The target is a DUF2442 domain-containing protein from Hyphomicrobiales bacteria. Its binding site draws on helices, strands and loops, and mixes hydrophobic side chains with acidic residues and a short run of serines.

Target sequence: MTEIVAIQSAEPVIFGVLKIVWSDGFEGVVDLRPLIAKGEMFEFLRAAPARFATVQREPYGHKIFWLDDQGDEIDFGSSSLRQRAERQAGLLHLAS

Starting design, an 87-residue helical minibinder: SKEIKLLKELLEKIAVLPYKEALKYWKKYKKIIEEEAQKNPFEKISQFAYKILFQIDNVMYDYEDDDEKRKKELRKILEEVEEEENQ

The predicted pose of the binder on its target:
């Protein structure tokens, strides 16, 4: 079982893109624009893009989240974000 | 454990439902499972539960438009939960 590292910080870079630092010191950029552009559960971000910058970090670093118009959390877990960051970086590495 | 039982119950329900119905169960069960896991957040079972919840998140996000692919991926996750239960 892969050890789960905590999210230390999550900073919006541009709409749909986050810079994330994990507790093990790894830093990565996660591009969520493909999901946000079309997912029904992300409409509240498309309708009001400034809300992307209101992303919150759960105090233990397990996830980040936004609150939608219904007050429900729309979230991404630490390990899910890490996998996305590594996949995106791995695609660039494969080109070398 | 309570987390494993709840995860199985959730996955068995949503792996056979269309997206909008699956989403309703997903939102409800996610809150319940997270509350249970937060009672002992550093235990292995709680960390496993978070891992599974976020795998389900990815499937629900990535395959909103493809019921058959989404259900297939959810069944794979259910198999993982069942494997963990048997250890």
């Amino acid at each position: 079982m892969t050890e789960i590292v905590a999210i230390q910080s999550a900073e919006p870079v541009i709409f749909g893109v986050l810079k994330i630092v994990w507790s093990d010191g790894f830093e990565g950029v996660v591009d969520l624009r493909p999901l946000i552009a079309k997912g029904e559960m992300f409409e509240f971000l498309r309708a009001a893009p400034a809300r992307f910058a209101t992303v919150q970090r759960e105090p233990y670093g397990h996830k980040i989240f936004w609150l939608d118009d219904q007050g429900d959390e729309i979230d991404f877990g630490s390990s899910s974000l890490r996998q996305r960051a590594e996949r995106q970086a791995g695609l660039l590495h494969l080109a070398s | 454990s309570k987390e494993i039982k709840l995860l199985k119950e959730l996955l068995e329900k949503i792996a056979v439902l269309p997206y909008k119905e699956a989403l309703k169960y997903w939102k409800k069960y996610k809150k319940i499972i997270e509350e249970e896991a937060q009672k002992n957040p550093f235990e292995k079972i709680s960390q496993f539960a978070y891992k599974i919840l976020f795998q389900i998140d990815n499937v629900m996000y990535d395959y909103e438009d493809d019921d058959e692919k989404r259900k297939k991926e959810l069944r794979k996750i259910l198999e993982e939960v069942e494997e963990e239960e048997n250890q």

The structures and binding effects here are all computed rather than measured, so treat them as plausible estimates. Mutations are always in the binder, and each design is built from and compared with the best design so far.

What does Asp57→Asn + Glu64→Pro do? Asp57 sits near the target's Asp75, while Glu64 hydrogen-bonds to the backbone of target Glu40, close to its negative charge. The pair is expected to help greatly and is carried forward. Asn57 hydrogen-bonds to the side chain and backbone of target Asp75, and Pro64 just grazes target Lys38. Relief of charge repulsion may contribute, though neither mutation can be credited alone.

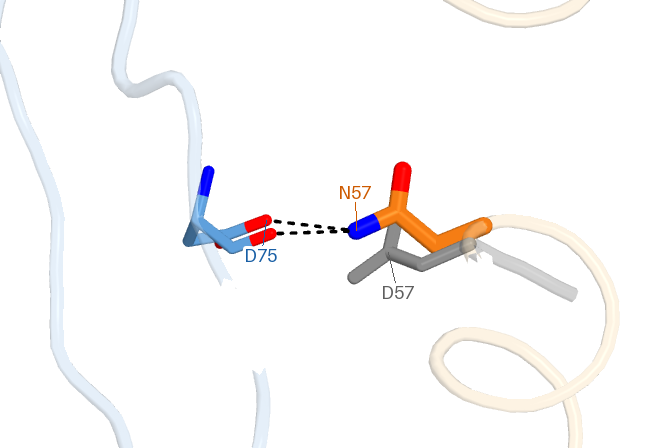
Asp57→Asn beside target Asp75, with the old side chain gray, the new one orange and the target's residues blue. Throughout, dashed lines are the polar contacts of just the one model drawn; the text counts only contacts that most of the models share.

How about Tyr61→Phe + Asp62→Ala? Tyr61 nestles against the target's hydrophobic Leu35, Met41, Phe42 and Phe76 and hydrogen-bonds to its Asp75 backbone. Asp62 forms a salt bridge with target Arg84. This change is predicted to be very harmful, and the binder cannot be placed reliably. Phenylalanine lacks the hydroxyl and alanine the charge, so either lost interaction could be responsible.

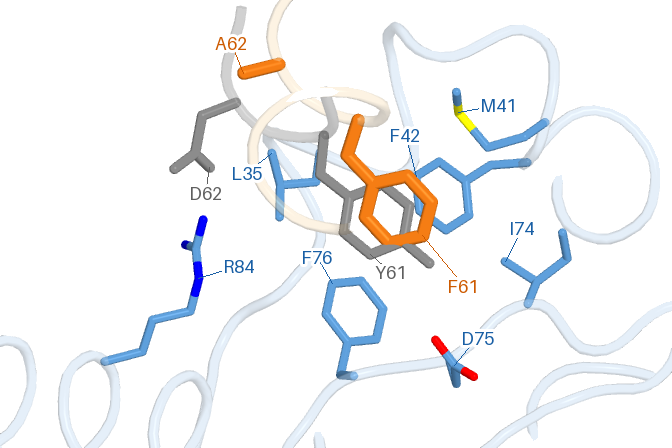
Tyr61→Phe + Asp62→Ala among target residues including Met41, Phe42, Asp75, Phe76 and Arg84.

What happens with Leu23→Phe + Asp62→Pro? Leu23, on the binder's second helix, rests against target Glu40 and Met41, and Asp62, on the third, pairs with target Arg84. The mutations are expected to hurt badly, leaving the binding geometry uncertain. Proline gives up the salt bridge and may distort its helix, while the larger ring may fit poorly.

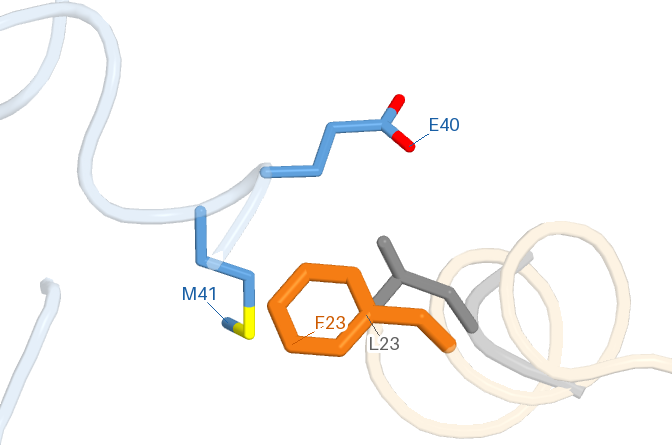
Leu23→Phe, overlaid on the earlier design's pose, beside target Glu40 and Met41.

And Leu23→Tyr + Asn57→Tyr? These replace the leucine against target Glu40 and Met41 and the asparagine bonded to target Asp75. Together they are predicted to be strongly harmful. No dependable arrangement of the complex emerges, so crowding by the rings is only a guess at the cause.

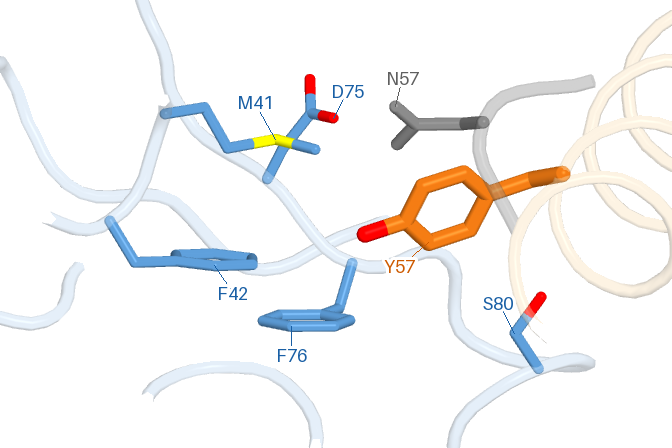
Asn57→Tyr with target Met41, Phe42, Asp75, Phe76 and Ser80.

Where does Leu23→Glu + Tyr61→Asp lead? Both original residues touch target Met41, and Tyr61 also covers the surrounding hydrophobic patch. The swap is expected to hurt severely, and the binder's position is again unresolved. Carboxylates are costly to bury, and these would probably also lie near the target's acidic Glu40 and Asp75.

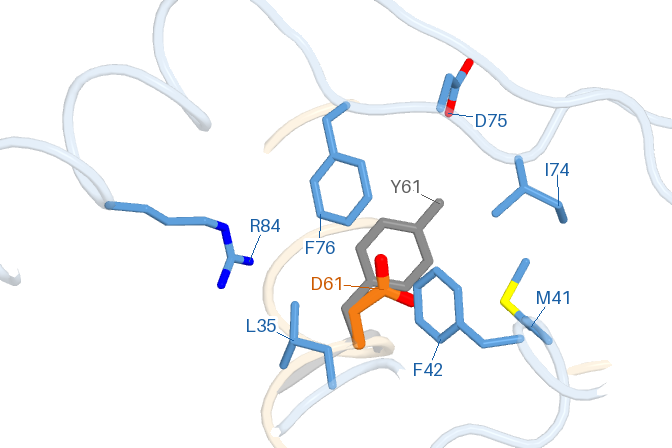
Tyr61→Asp, overlaid on the earlier design's pose, with target residues including Leu35, Met41, Phe42, Asp75 and Phe76.

What is the effect of Glu34→Phe + Phe54→Asp? Glu34 lies near the like charge of target Asp75, and Phe54 leans on target Lys63 and Gly77. The exchange is predicted to be helpful, making this the best design so far. The binder shifts: Phe34 lies against target Glu58, His62 and Lys63, and Asp54 hydrogen-bonds to the backbone of target Gly77, Ser79 and Ser80. Binder Gln38 gains hydrogen bonds to target Glu58 and His62, while binder Leu23 loses its contacts. The serines begin a target helix, where free backbone NH groups typically welcome a carboxylate. That may explain part of the gain, though the new ring could matter as much.

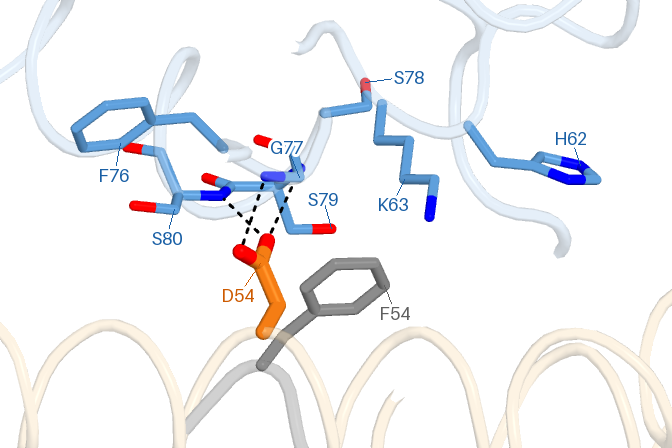
Phe54→Asp with target His62, Lys63 and Phe76 through Ser80.

What comes of Phe34→Glu + Phe48→Leu? Phe34 covers target Glu58, His62 and Lys63, and Phe48 touches target Met1. This pair is expected to hurt. Glu34 makes a salt bridge with target Lys63 but sits near target Glu73 and Asp75. Leu48 has no lasting contact, and binder Gln38 loses its hydrogen bonds. A salt bridge amid like charges seems a poor trade for the lost packing.

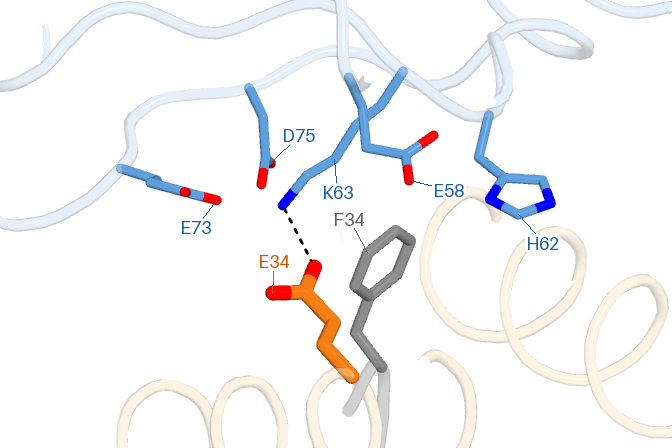
Phe34→Glu with target Glu58, His62, Lys63, Glu73 and Asp75.

How does Lys44→Phe + Tyr50→Ser fare? Lys44 only brushes target Met1, whereas Tyr50 lies against target Ile4 and His62 and hydrogen-bonds to the histidine. The combination is predicted to be very harmful. Neither new residue keeps hold of the target, and binder Phe34 and Gln38 lose contact with target Glu58. Removing the tyrosine is the likelier cause, since it was much more engaged.

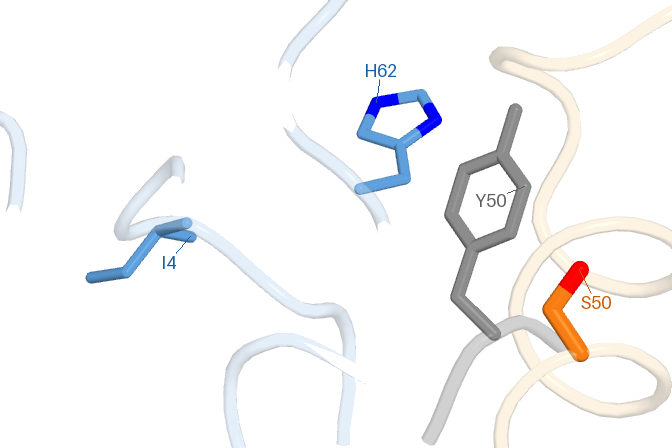
Tyr50→Ser beside target Ile4 and His62.

What about Gln38→Arg + Tyr61→Met? Gln38 hydrogen-bonds to target Glu58 and His62, and Tyr61 spans the hydrophobic patch and the target's Asp75 backbone. These mutations are expected to hurt a great deal. Despite its positive charge, Arg38 merely skims target Glu58 and Pro59. Met61 still meets target Met41, Phe42 and Phe76 but makes no backbone bond, and binder Gln47 lets go of target Glu3 and Ile4. Hydrophobic contact apparently cannot make up for the missing hydrogen bonds.

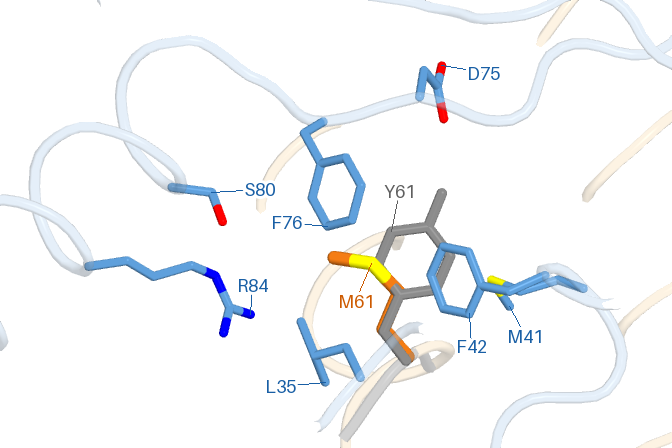
Tyr61→Met among target residues including Leu35, Met41, Phe42, Asp75 and Phe76.

What follows from Phe34→Ala + Tyr61→Gln? Phe34 sits on target Glu58, His62 and Lys63, and Tyr61 on the patch around target Met41. This too is predicted to be very harmful. Ala34 hardly reaches target Lys63, and binder Gln38 loses its hydrogen bonds. Gln61 keeps both contact with the patch and the bond to the target's Asp75 backbone, which suggests that aromatic bulk matters at one or both positions.

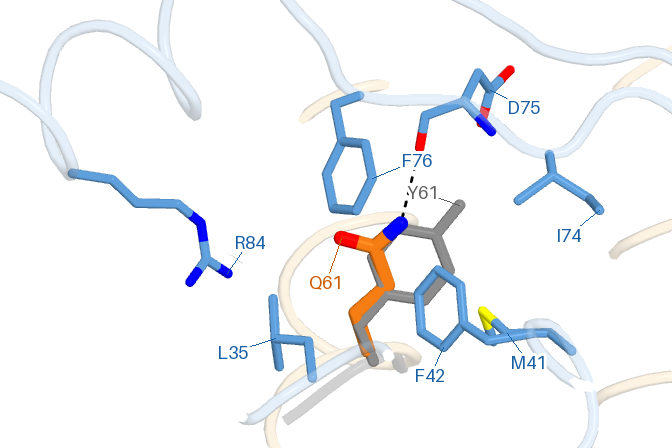
Tyr61→Gln among target residues including Met41, Phe42, Asp75 and Phe76.

How does Lys27→Gln + Phe34→Val + Asp54→Pro compare? Lys27 lightly touches target Asp68 and Asp72, Phe34 covers the surface around target His62, and Asp54 bonds to the backbone at the target's serines. The trio is expected to hurt. The binder shifts, bringing its Tyr19 to target Glu40. Gln27 grazes target Met41, Val34 has no stable partner, and Pro54 scarcely meets target Ser80. Valine is probably too short, and proline's side chain cannot accept hydrogen bonds.

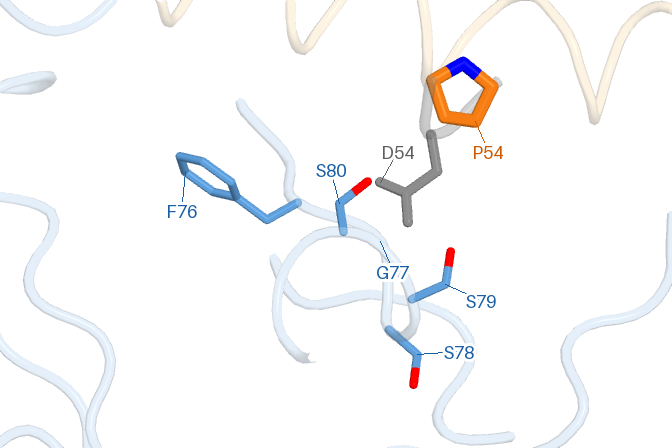
Asp54→Pro beside target Phe76 through Ser80.

What does Glu43→Ser + Asn57→Glu + Glu80→Lys bring? Glu43 and Glu80 make no consistent target contact, while Asn57 hydrogen-bonds to target Asp75. The set is predicted to be helpful, and all three are carried forward. Glu57 lies against target Phe76 and hydrogen-bonds to the target's Gly77 backbone and Ser80. Binder Leu23 and Trp26 settle onto target Met41, and binder Asp54 gains a bond to target Ser79.

Like the original aspartate, Glu57 sits near target Asp75, but its extra reach may win interactions that outweigh the repulsion. Ser43 and Lys80 stay out of the interface, though they could contribute indirectly.

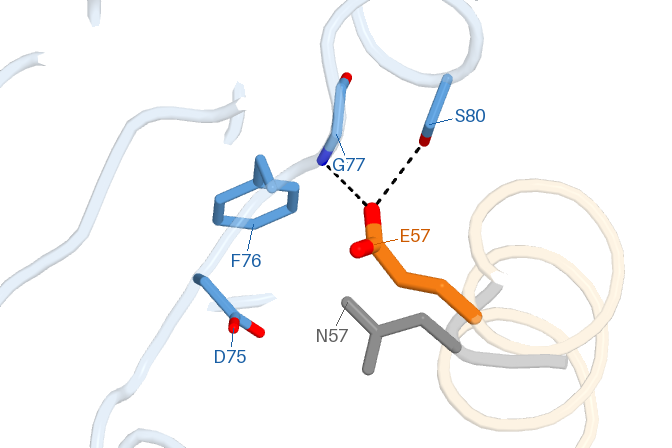
Asn57→Glu with target Asp75, Phe76, Gly77 and Ser80.

What happens with Lys44→Phe + Gln47→Ile + Glu57→Phe? Lys44 rests on target Met1, Gln47 touches target Glu3 and bonds to the target's Ile4 backbone, and Glu57 bonds to target Gly77 and Ser80. The change is expected to hurt substantially. Phe44 disengages, Ile47 touches target Ile4, and Phe57 lies against target Asp75 and Phe76. Trading hydrogen bonds for simple packing is a likely cause.

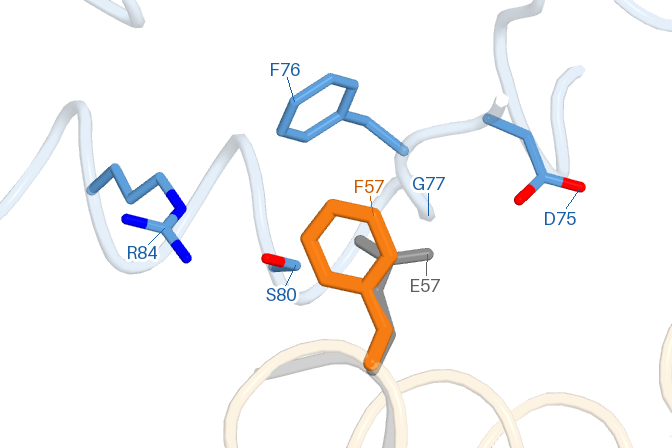
Glu57→Phe with target Asp75, Phe76, Gly77, Ser80 and Arg84.

And Lys27→Ala + Lys44→Met + Glu57→Ser? The lysines touch target Met41 and Met1, respectively, and Glu57 reaches target Phe76, Gly77 and Ser80. This set is predicted to be harmful. Ala27 only brushes target Asp72, Met44 finds no steady partner, and Ser57 hardly touches target Asp75. Serine removes a like charge but appears too short to replace glutamate's bonds, and the lost lysine contacts may add to the cost.

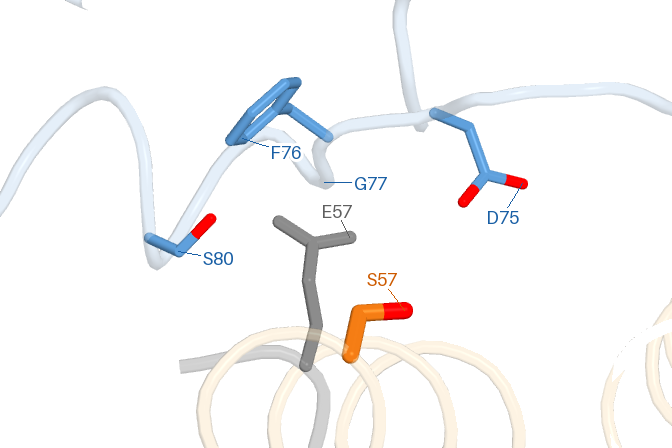
Glu57→Ser with target Asp75, Phe76, Gly77 and Ser80.

How about Lys27→Phe + Glu57→Tyr? Lys27 lies along target Met41, and Glu57 bonds to target Gly77 and Ser80. Replacing them is expected to hurt sharply. Phe27 meets target Ile74, Tyr57 touches and hydrogen-bonds to target Asp75, and binder Trp26 leaves target Met41. Every design with a ring at position 57 fares much worse, suggesting a poor fit, although each carries other mutations.

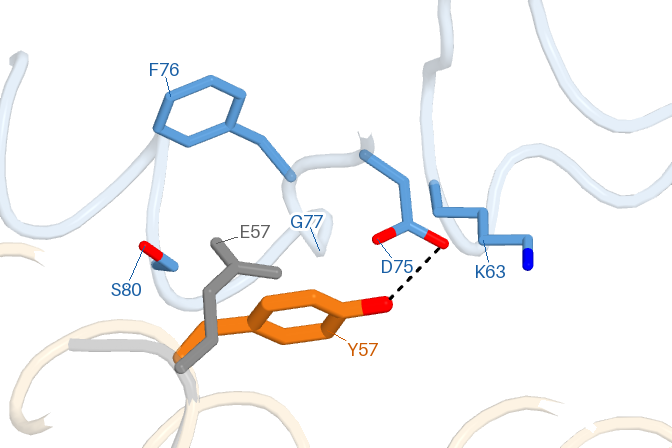
Glu57→Tyr with target Lys63, Asp75, Phe76, Gly77 and Ser80.

What is the effect of Leu23→Met + Asp54→Asn? Leu23 rests on target Glu40 and Met41, while Asp54 sits against target Gly77, Ser79 and Ser80, bonding to the side chain and backbone of Ser79. The pair is predicted to be harmful. Met23 keeps only a light touch on target Met41, and binder Trp26 loses that contact. Asn54 still hydrogen-bonds to the serines, so the cause may be its missing charge, looser packing around the target methionine, or both.

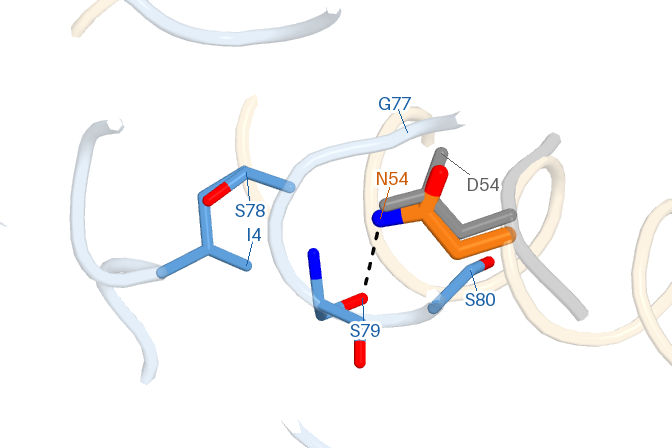
Asp54→Asn with target Ile4 and Gly77 through Ser80.

The best design overall carries Glu34→Phe + Glu43→Ser + Phe54→Asp + Asp57→Glu + Glu64→Pro + Glu80→Lys. Relative to the start, these mutations together are expected to help binding greatly.

Final sequence: SKEIKLLKELLEKIAVLPYKEALKYWKKYKKIIFEEAQKNPFSKISQFAYKILDQIENVMYDYPDDDEKRKKELRKILEKVEEEENQ

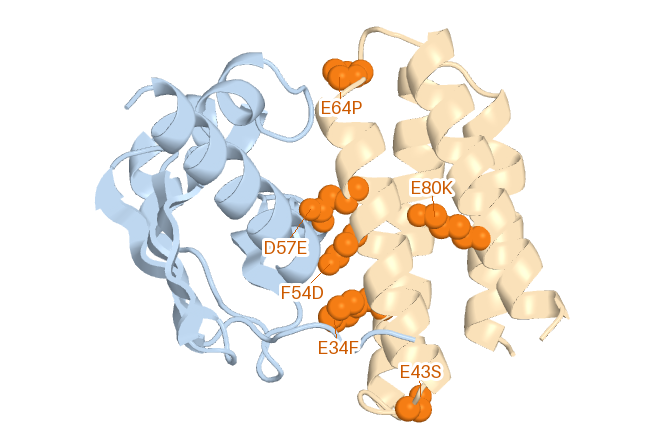
The final complex, with the target pale blue, the binder pale orange and side chains that differ from the start as orange spheres.

The predictions favor a binder whose second and third helices combine aromatic packing with hydrogen bonds to the target's backbone, though each positional preference is inferred from grouped mutations. On the binder, that means Tyr61 on the target's hydrophobic patch and Asp75 backbone, Tyr50 against target Ile4 and His62, and Phe34 over target Glu58, His62 and Lys63. It also means a short acid at position 54 and a longer one at 57, facing the target's Gly77 to Ser80 stretch. In support, binder Leu23 and Trp26 cover target Met41, binder Gln38 and Gln47 supply hydrogen bonds, and binder Lys30 and Asp62 pair with target Asp75 and Arg84, respectively.

The predictions argue against replacing either interface tyrosine, putting a small or acidic residue at binder position 34, removing the carboxylate at 54 or 62, or placing a ring or a very short side chain at 57.